# Designing a minibinder against HisH

A methionine sits between a histidine and a glycine in a loop of the imidazole glycerol phosphate synthase subunit HisH, marking the site studied here. We follow a 79-residue minibinder through single replacements, comparing each mutant with the running best. All structures and binding effects described here are computed, not measured.

Target sequence: MIAIVKDCGTNVASLVYALERIGKTAIVTNDAEIIETASHVILPGVSSATRAMAKLKENNLTEIIKNLKQPVLGICSGMQILFSQSEEGMTATLDIIPGQVKKLMSTQQCVLPHMGWNRVCEIKKNEPLFEDVPDDSYVYYVHSFAVACLPQTIAQSSYAEIFSAAVLHKNFYGVQFHPERSGKIGENILNNFVNL

Starting binder: GDDDDLTPEERQAINAQVEDLMYDILEEVVFGGQHFDDEEEVRQFLLDKLAEHPGLMEFFTAEQLEYLFAQGREYLEHQ

In silico complex, binder last:
């Protein structure tokens, strides 16, 4: 049973449909008991880190999530809240992974938000999340904030600067891209996650 | 408008608001359940969203406007 944390992000329909396409059902919930007993937990993202953290605090889920032992996947802002803090709204986040989320550099050639298909590269060897995902595969991004590469980084991308495309710390995975919008590559990544 | 009178700090703050608006508009295109029949329809949707914020519209660079419309066209192609 897969739990998608309600009120962590805004529109989860695409994620529910993506899981259904790989034969998995999910419960969208903010119920702590369901989240704690789920085999896998997803922190969805299409909202700001500030809104995500506010909703987690309102529903008393911050400590529940920090203490989860099963595989957890944070998507986009759901990845970003795994860190210590975010420049987005100057927000203190879950502090599961040391580091800070920062706004990407804006240039004439690299307008924010970073939106569209981009390569995920430097994939860590034998990383289960990326099984059967070739280096330089394309995934779909829409974000203006990112985390620099750090020891927890398991894949990276570049948009004006290099940033963490994916991270892993213990049972907590994060991806900056939207696997639910990334076609077959995204489907493979979601399938890999739900089989952890 | 006369944006040459802005301090560097004011210009940075206004550009951050422009970037935030671009993100909000594009997020609504991608995740808002929109379906567009042709390029004119997506273009009008974007113009309508920009028109909701007339005070910021004058601060978009040509590059930012072209990027916004290019992303709308890309979404139309793959929706």

The starting design has no reliably modelled position on the target.

## Y67V

Q: What happens when Y67, in the binder's helix 4, becomes valine?

A: The replacement is predicted to be deleterious. It swaps an aromatic ring and hydroxyl for a short, branched side chain, but neither version docks convincingly, so contacts cannot explain the loss.

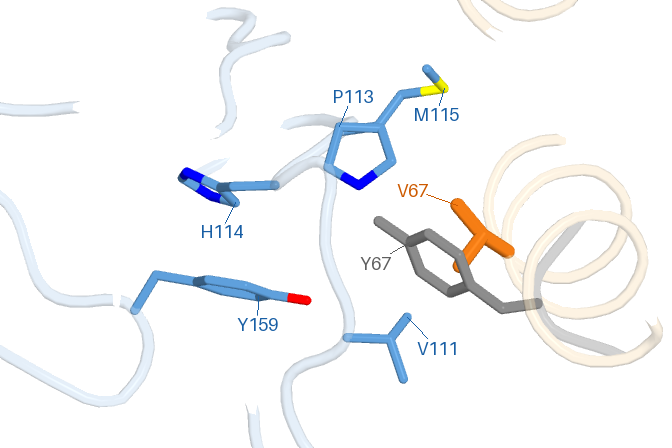
Y67V near target V111, P113, M115 and Y159, with the old side chain gray, the new one orange and target residues blue. Only one of the repeated predictions is pictured each time, with dashes for its possible hydrogen bonds; some don't hold up in repeat predictions, and the text doesn't count them.

## V30E

Q: How does a negative charge in binder helix 1, V30E, fare?

A: This mutant is inferior by the score. Placement is uncertain before and after, leaving the cause open.

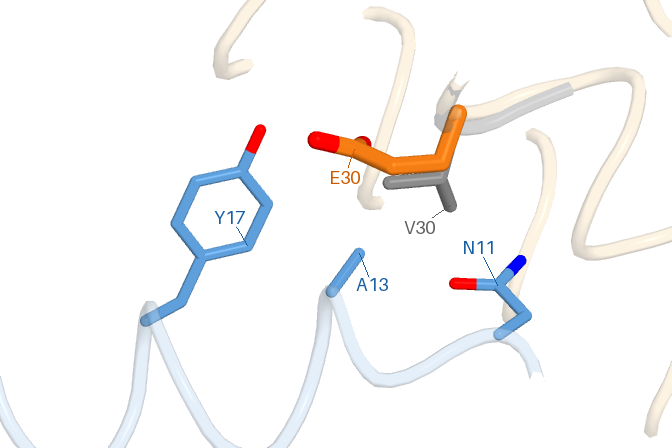
V30E near target N11, A13 and Y17, with the old binder laid onto the new pose.

## M22F

Q: What does M22F, which puts a rigid ring on the same helix, do?

A: The modelled interaction gets weaker. Again, there is no trustworthy complex from which to read a reason.

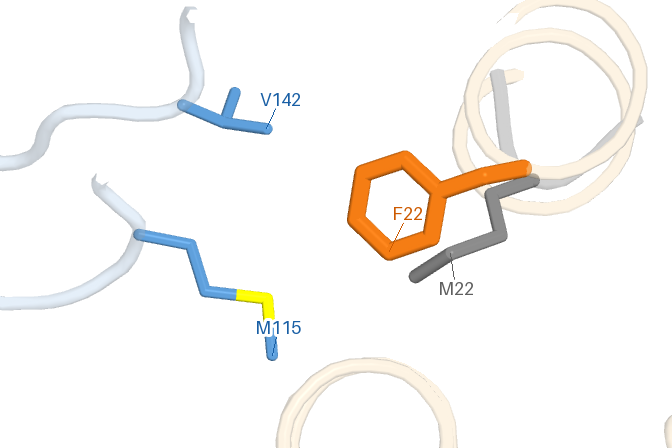
M22F near target M115 and V142, with the old binder superimposed on the new pose.

## E19R

Q: What follows from reversing a charge on binder helix 1 with E19R?

A: The predicted effect is deleterious. Arginine's partners, like glutamate's, cannot be assigned with confidence, and the starting design remains the running best.

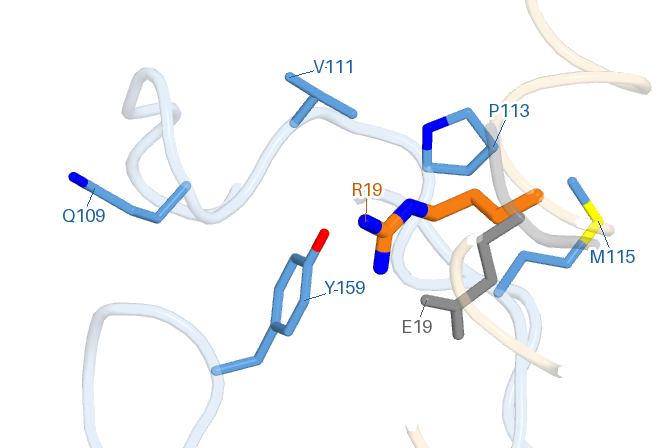
E19R near target Q109, V111, P113, M115 and Y159, with the old binder overlaid on the new pose.

## A16D

Q: How does the binder respond to A16D, an added acid on helix 1?

A: The replacement is predicted to be beneficial. The binder now has a credible pose, in which D16 forms a salt bridge with target K103. Alanine cannot pair with a lysine's positive charge, so this link plausibly helps settle the helix. A16D is carried forward.

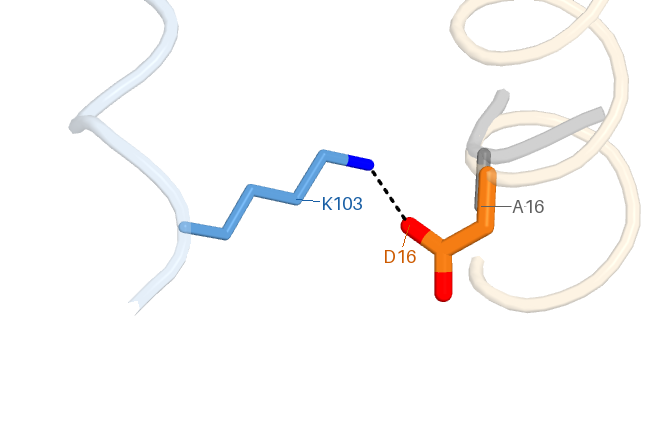
A16D beside target K103.

## Y67M

Q: With D16 in place, what comes of Y67M in binder helix 4?

A: The modelled interaction gets much weaker. In the running best, Y67 rests against target V111 and hydrogen-bonds to the backbone of P113 and M115. With methionine, which is flexible and has no hydroxyl, the binder's placement becomes uncertain again.

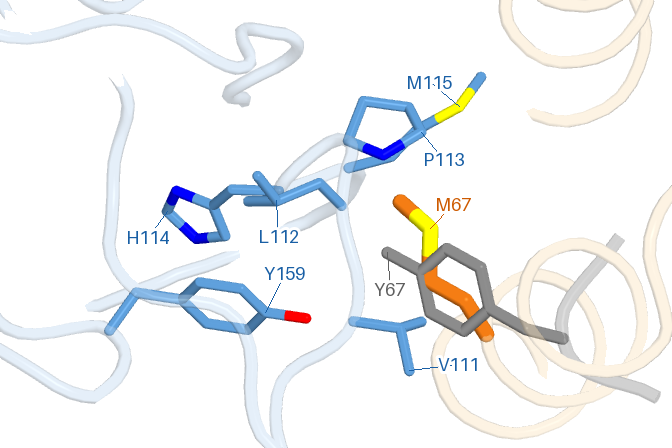
Y67M beside target V111 through M115 and Y159.

## Y67L

Q: And if binder Y67 becomes leucine?

A: This mutant is far inferior by the score, and it too lacks a dependable pose. Valine, methionine and leucine all offer hydrophobic surface, which suggests that the target loop also needs tyrosine's flat ring, its hydrogen bonding, or both.

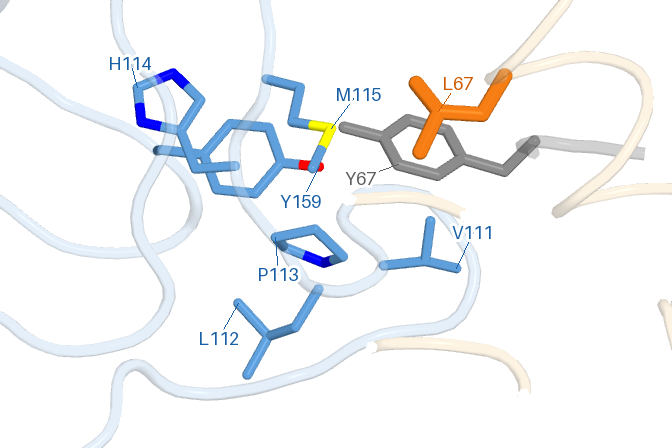
Y67L beside target V111 through M115 and Y159.

## Y75W

Q: What does a larger ring in binder helix 4, Y75W, bring?

A: The modelled interaction gets stronger. Y75 only grazes target R181, while W75 brushes both R181 and Y140. The broader ring may cover more of this patch, though such light contact makes that a tentative explanation. W75 joins the running best.

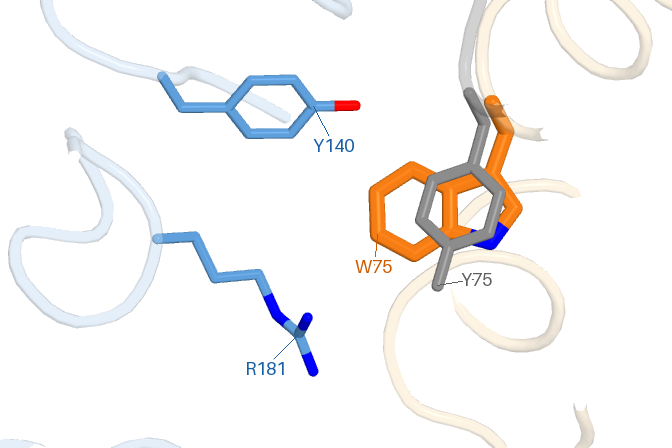
Y75W near target Y140 and R181.

## Q17R

Q: How does Q17R, a positive charge on binder helix 1, compare?

A: The mutant is superior by the score and becomes the running best. Neither side chain keeps a steady contact with the target. Elsewhere, binder F31 comes to lie against target N11. Any benefit is probably indirect, perhaps through arginine's tendency to favor helices.

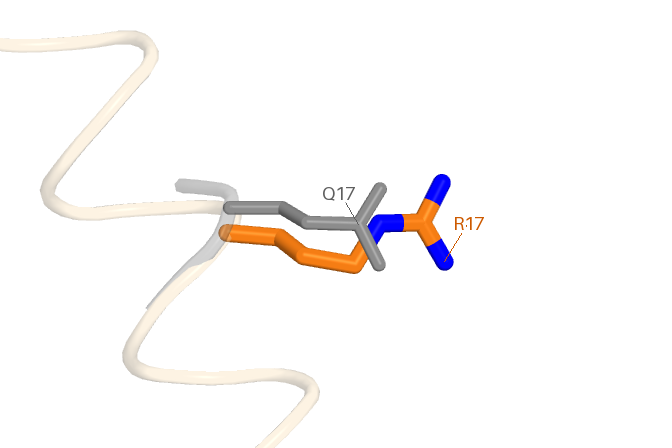
Q17R, with no target residue close enough to be drawn.

## E19Q

Q: What happens when E19Q turns an acid on binder helix 1 into an amide?

A: It is predicted to be strongly deleterious. E19 forms a salt bridge with target K103, packs against K103 and L112, and hydrogen-bonds to S106. With Q19, the complex is no longer reliably placed. Glutamine is nearly the same size, so the missing negative charge is the likely cause, consistent with the earlier E19R result.

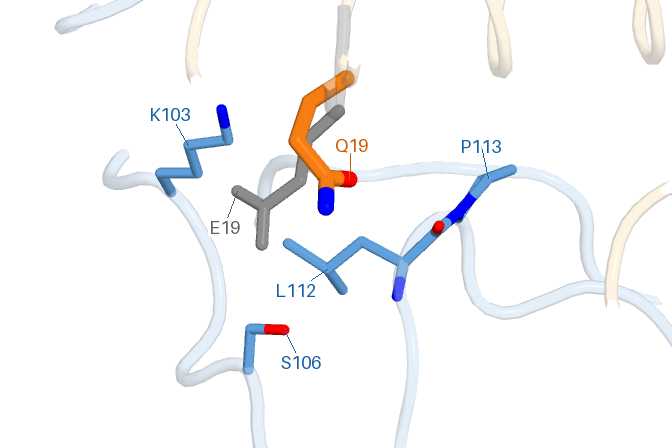
E19Q beside target K103, S106, L112 and P113.

## Y23K

Q: What is the effect of trading a ring for a charge with Y23K in binder helix 1?

A: The replacement is predicted to be about neutral. Y23 lies against target P113, V142 and H143. K23 keeps P113 and H143, exchanges V142 for S144, and adds a salt bridge to E88. Binder Q71 also gains a hydrogen bond to the target's M115 backbone, while F31 leaves N11. Gains and losses seem to cancel, and the running best keeps Y23.

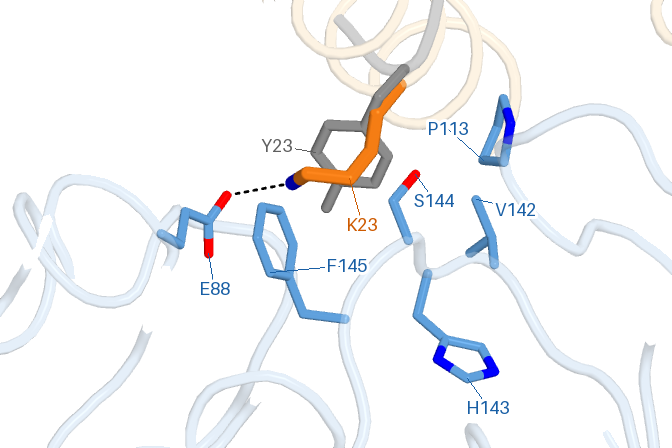
Y23K among target E88, P113 and V142 through F145.

## Q71K

Q: What about Q71K, in binder helix 4?

A: The predicted effect is beneficial. Q71 simply packs against target M115, whereas K71 also hydrogen-bonds to its backbone. Lysine suits this role, with a hydrocarbon stem for packing and an amino tip that can reach a carbonyl.

Nearby, binder Y67 adds hydrogen bonds to target Y159 and the V111 backbone, and W75 settles against R181, although F31 loses N11. Helix 4 appears to sit more snugly, and K71 is kept.

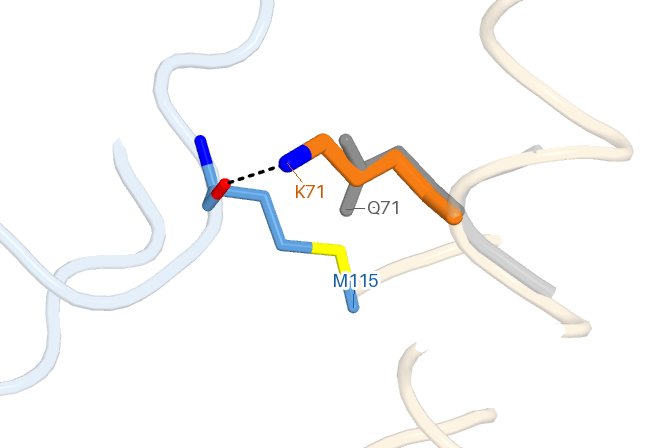
Q71K beside target M115.

## E19Q with K71 present

Q: How does E19Q fare now that the binder carries K71?

A: The modelled interaction gets weaker, though less sharply than before. The pose survives, with Q19 touching and hydrogen-bonding to target K103. However, the salt bridge, the S106 hydrogen bond and the L112 packing are gone. Binder Y67 also loses its packing on P113 and its bond to the M115 backbone. An amide seems only a partial substitute for the charge, so E19 stays.

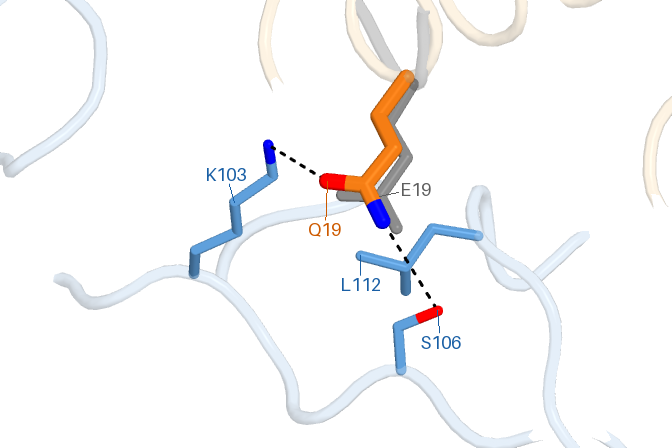
E19Q beside target K103, S106 and L112.

## L26H

Q: What results from L26H, a polar ring on binder helix 1?

A: The mutant is far inferior by the score. L26 nestles against target P113 and M115. H26 keeps M115 but leaves P113, touching V142 and Y140 and hydrogen-bonding to the latter.

Binder E19 and M22 move against P113, and M22 also meets M115. Meanwhile, E19 loses its K103 packing and S106 hydrogen bond, and binder D20 loses its salt bridge to K103. Histidine probably fits this nonpolar spot poorly and shifts the helix, at a cost the new contacts do not repay.

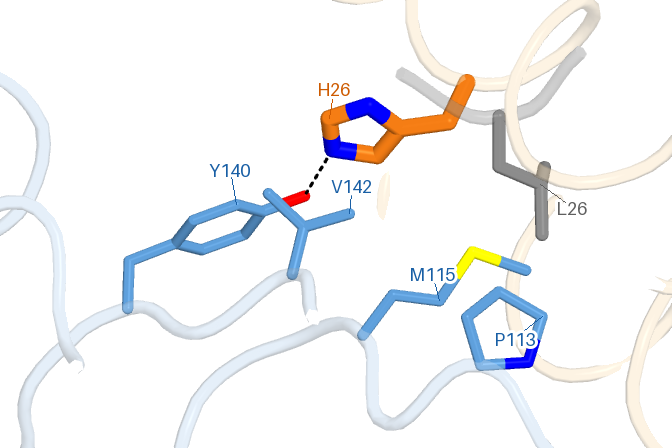
L26H among target P113, M115, Y140 and V142.

## E74T

Q: What does E74T, a shorter side chain in binder helix 4, do?

A: The replacement is predicted to be deleterious. E74 skims target M115 and G116, while T74 has no lasting target contact. So faint a contact explains little; threonine's poorer fit to helices may contribute.

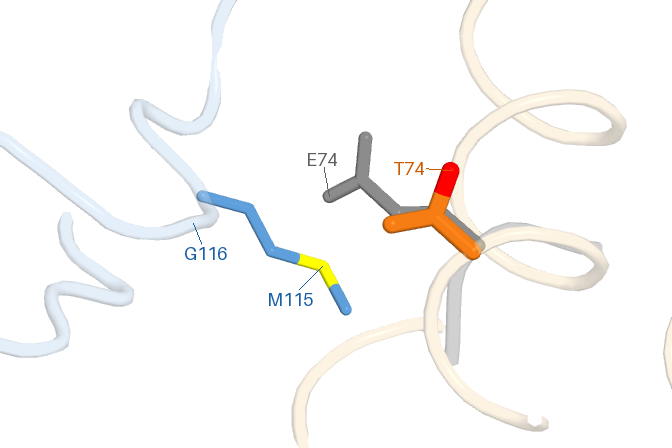
E74T near target M115 and G116.

## What this target wants

The overall best design carries A16D, Q17R, Q71K and Y75W. It is far superior to the start by the score, and its interface is predicted with confidence.

Final binder: GDDDDLTPEERQAINDRVEDLMYDILEEVVFGGQHFDDEEEVRQFLLDKLAEHPGLMEFFTAEQLEYLFAKGREWLEHQ

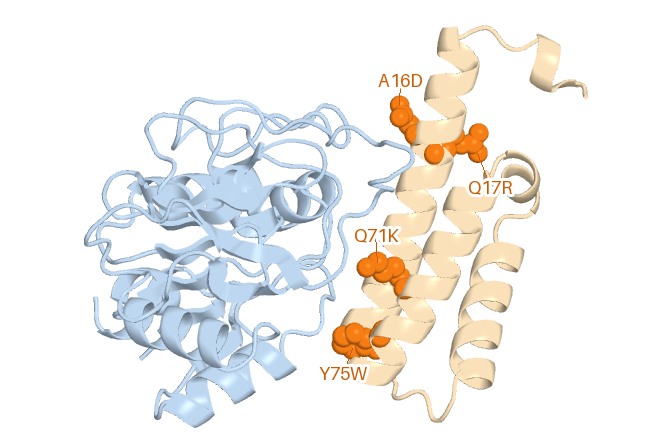
The final complex, with the target pale blue, the binder pale orange and side chains that differ from the start as orange spheres.

On binder helix 1, the predictions favor acids around target K103. D16, E19 and D20 all pair with it, and the charge at 19 is best neither removed nor reversed. Position 26 favors nonpolar leucine over histidine against target P113 and M115, while position 23 accepts tyrosine or lysine. Binder E27 contacts target V46 and the S47 backbone, and F31 packs against V46, H178 and R181, but neither binder position was varied.

On helix 4, the predictions favor side chains that both pack against the target's V111 to M115 loop and hydrogen-bond to its backbone: tyrosine at 67 and lysine at 71. Tryptophan at 75 covers target Y140 and R181. Away from the main contacts, arginine is preferred to glutamine at 17, and glutamate to threonine at 74. Above all, the models argue against aliphatic replacements at 67, loss of the acid at 19 and histidine at 26.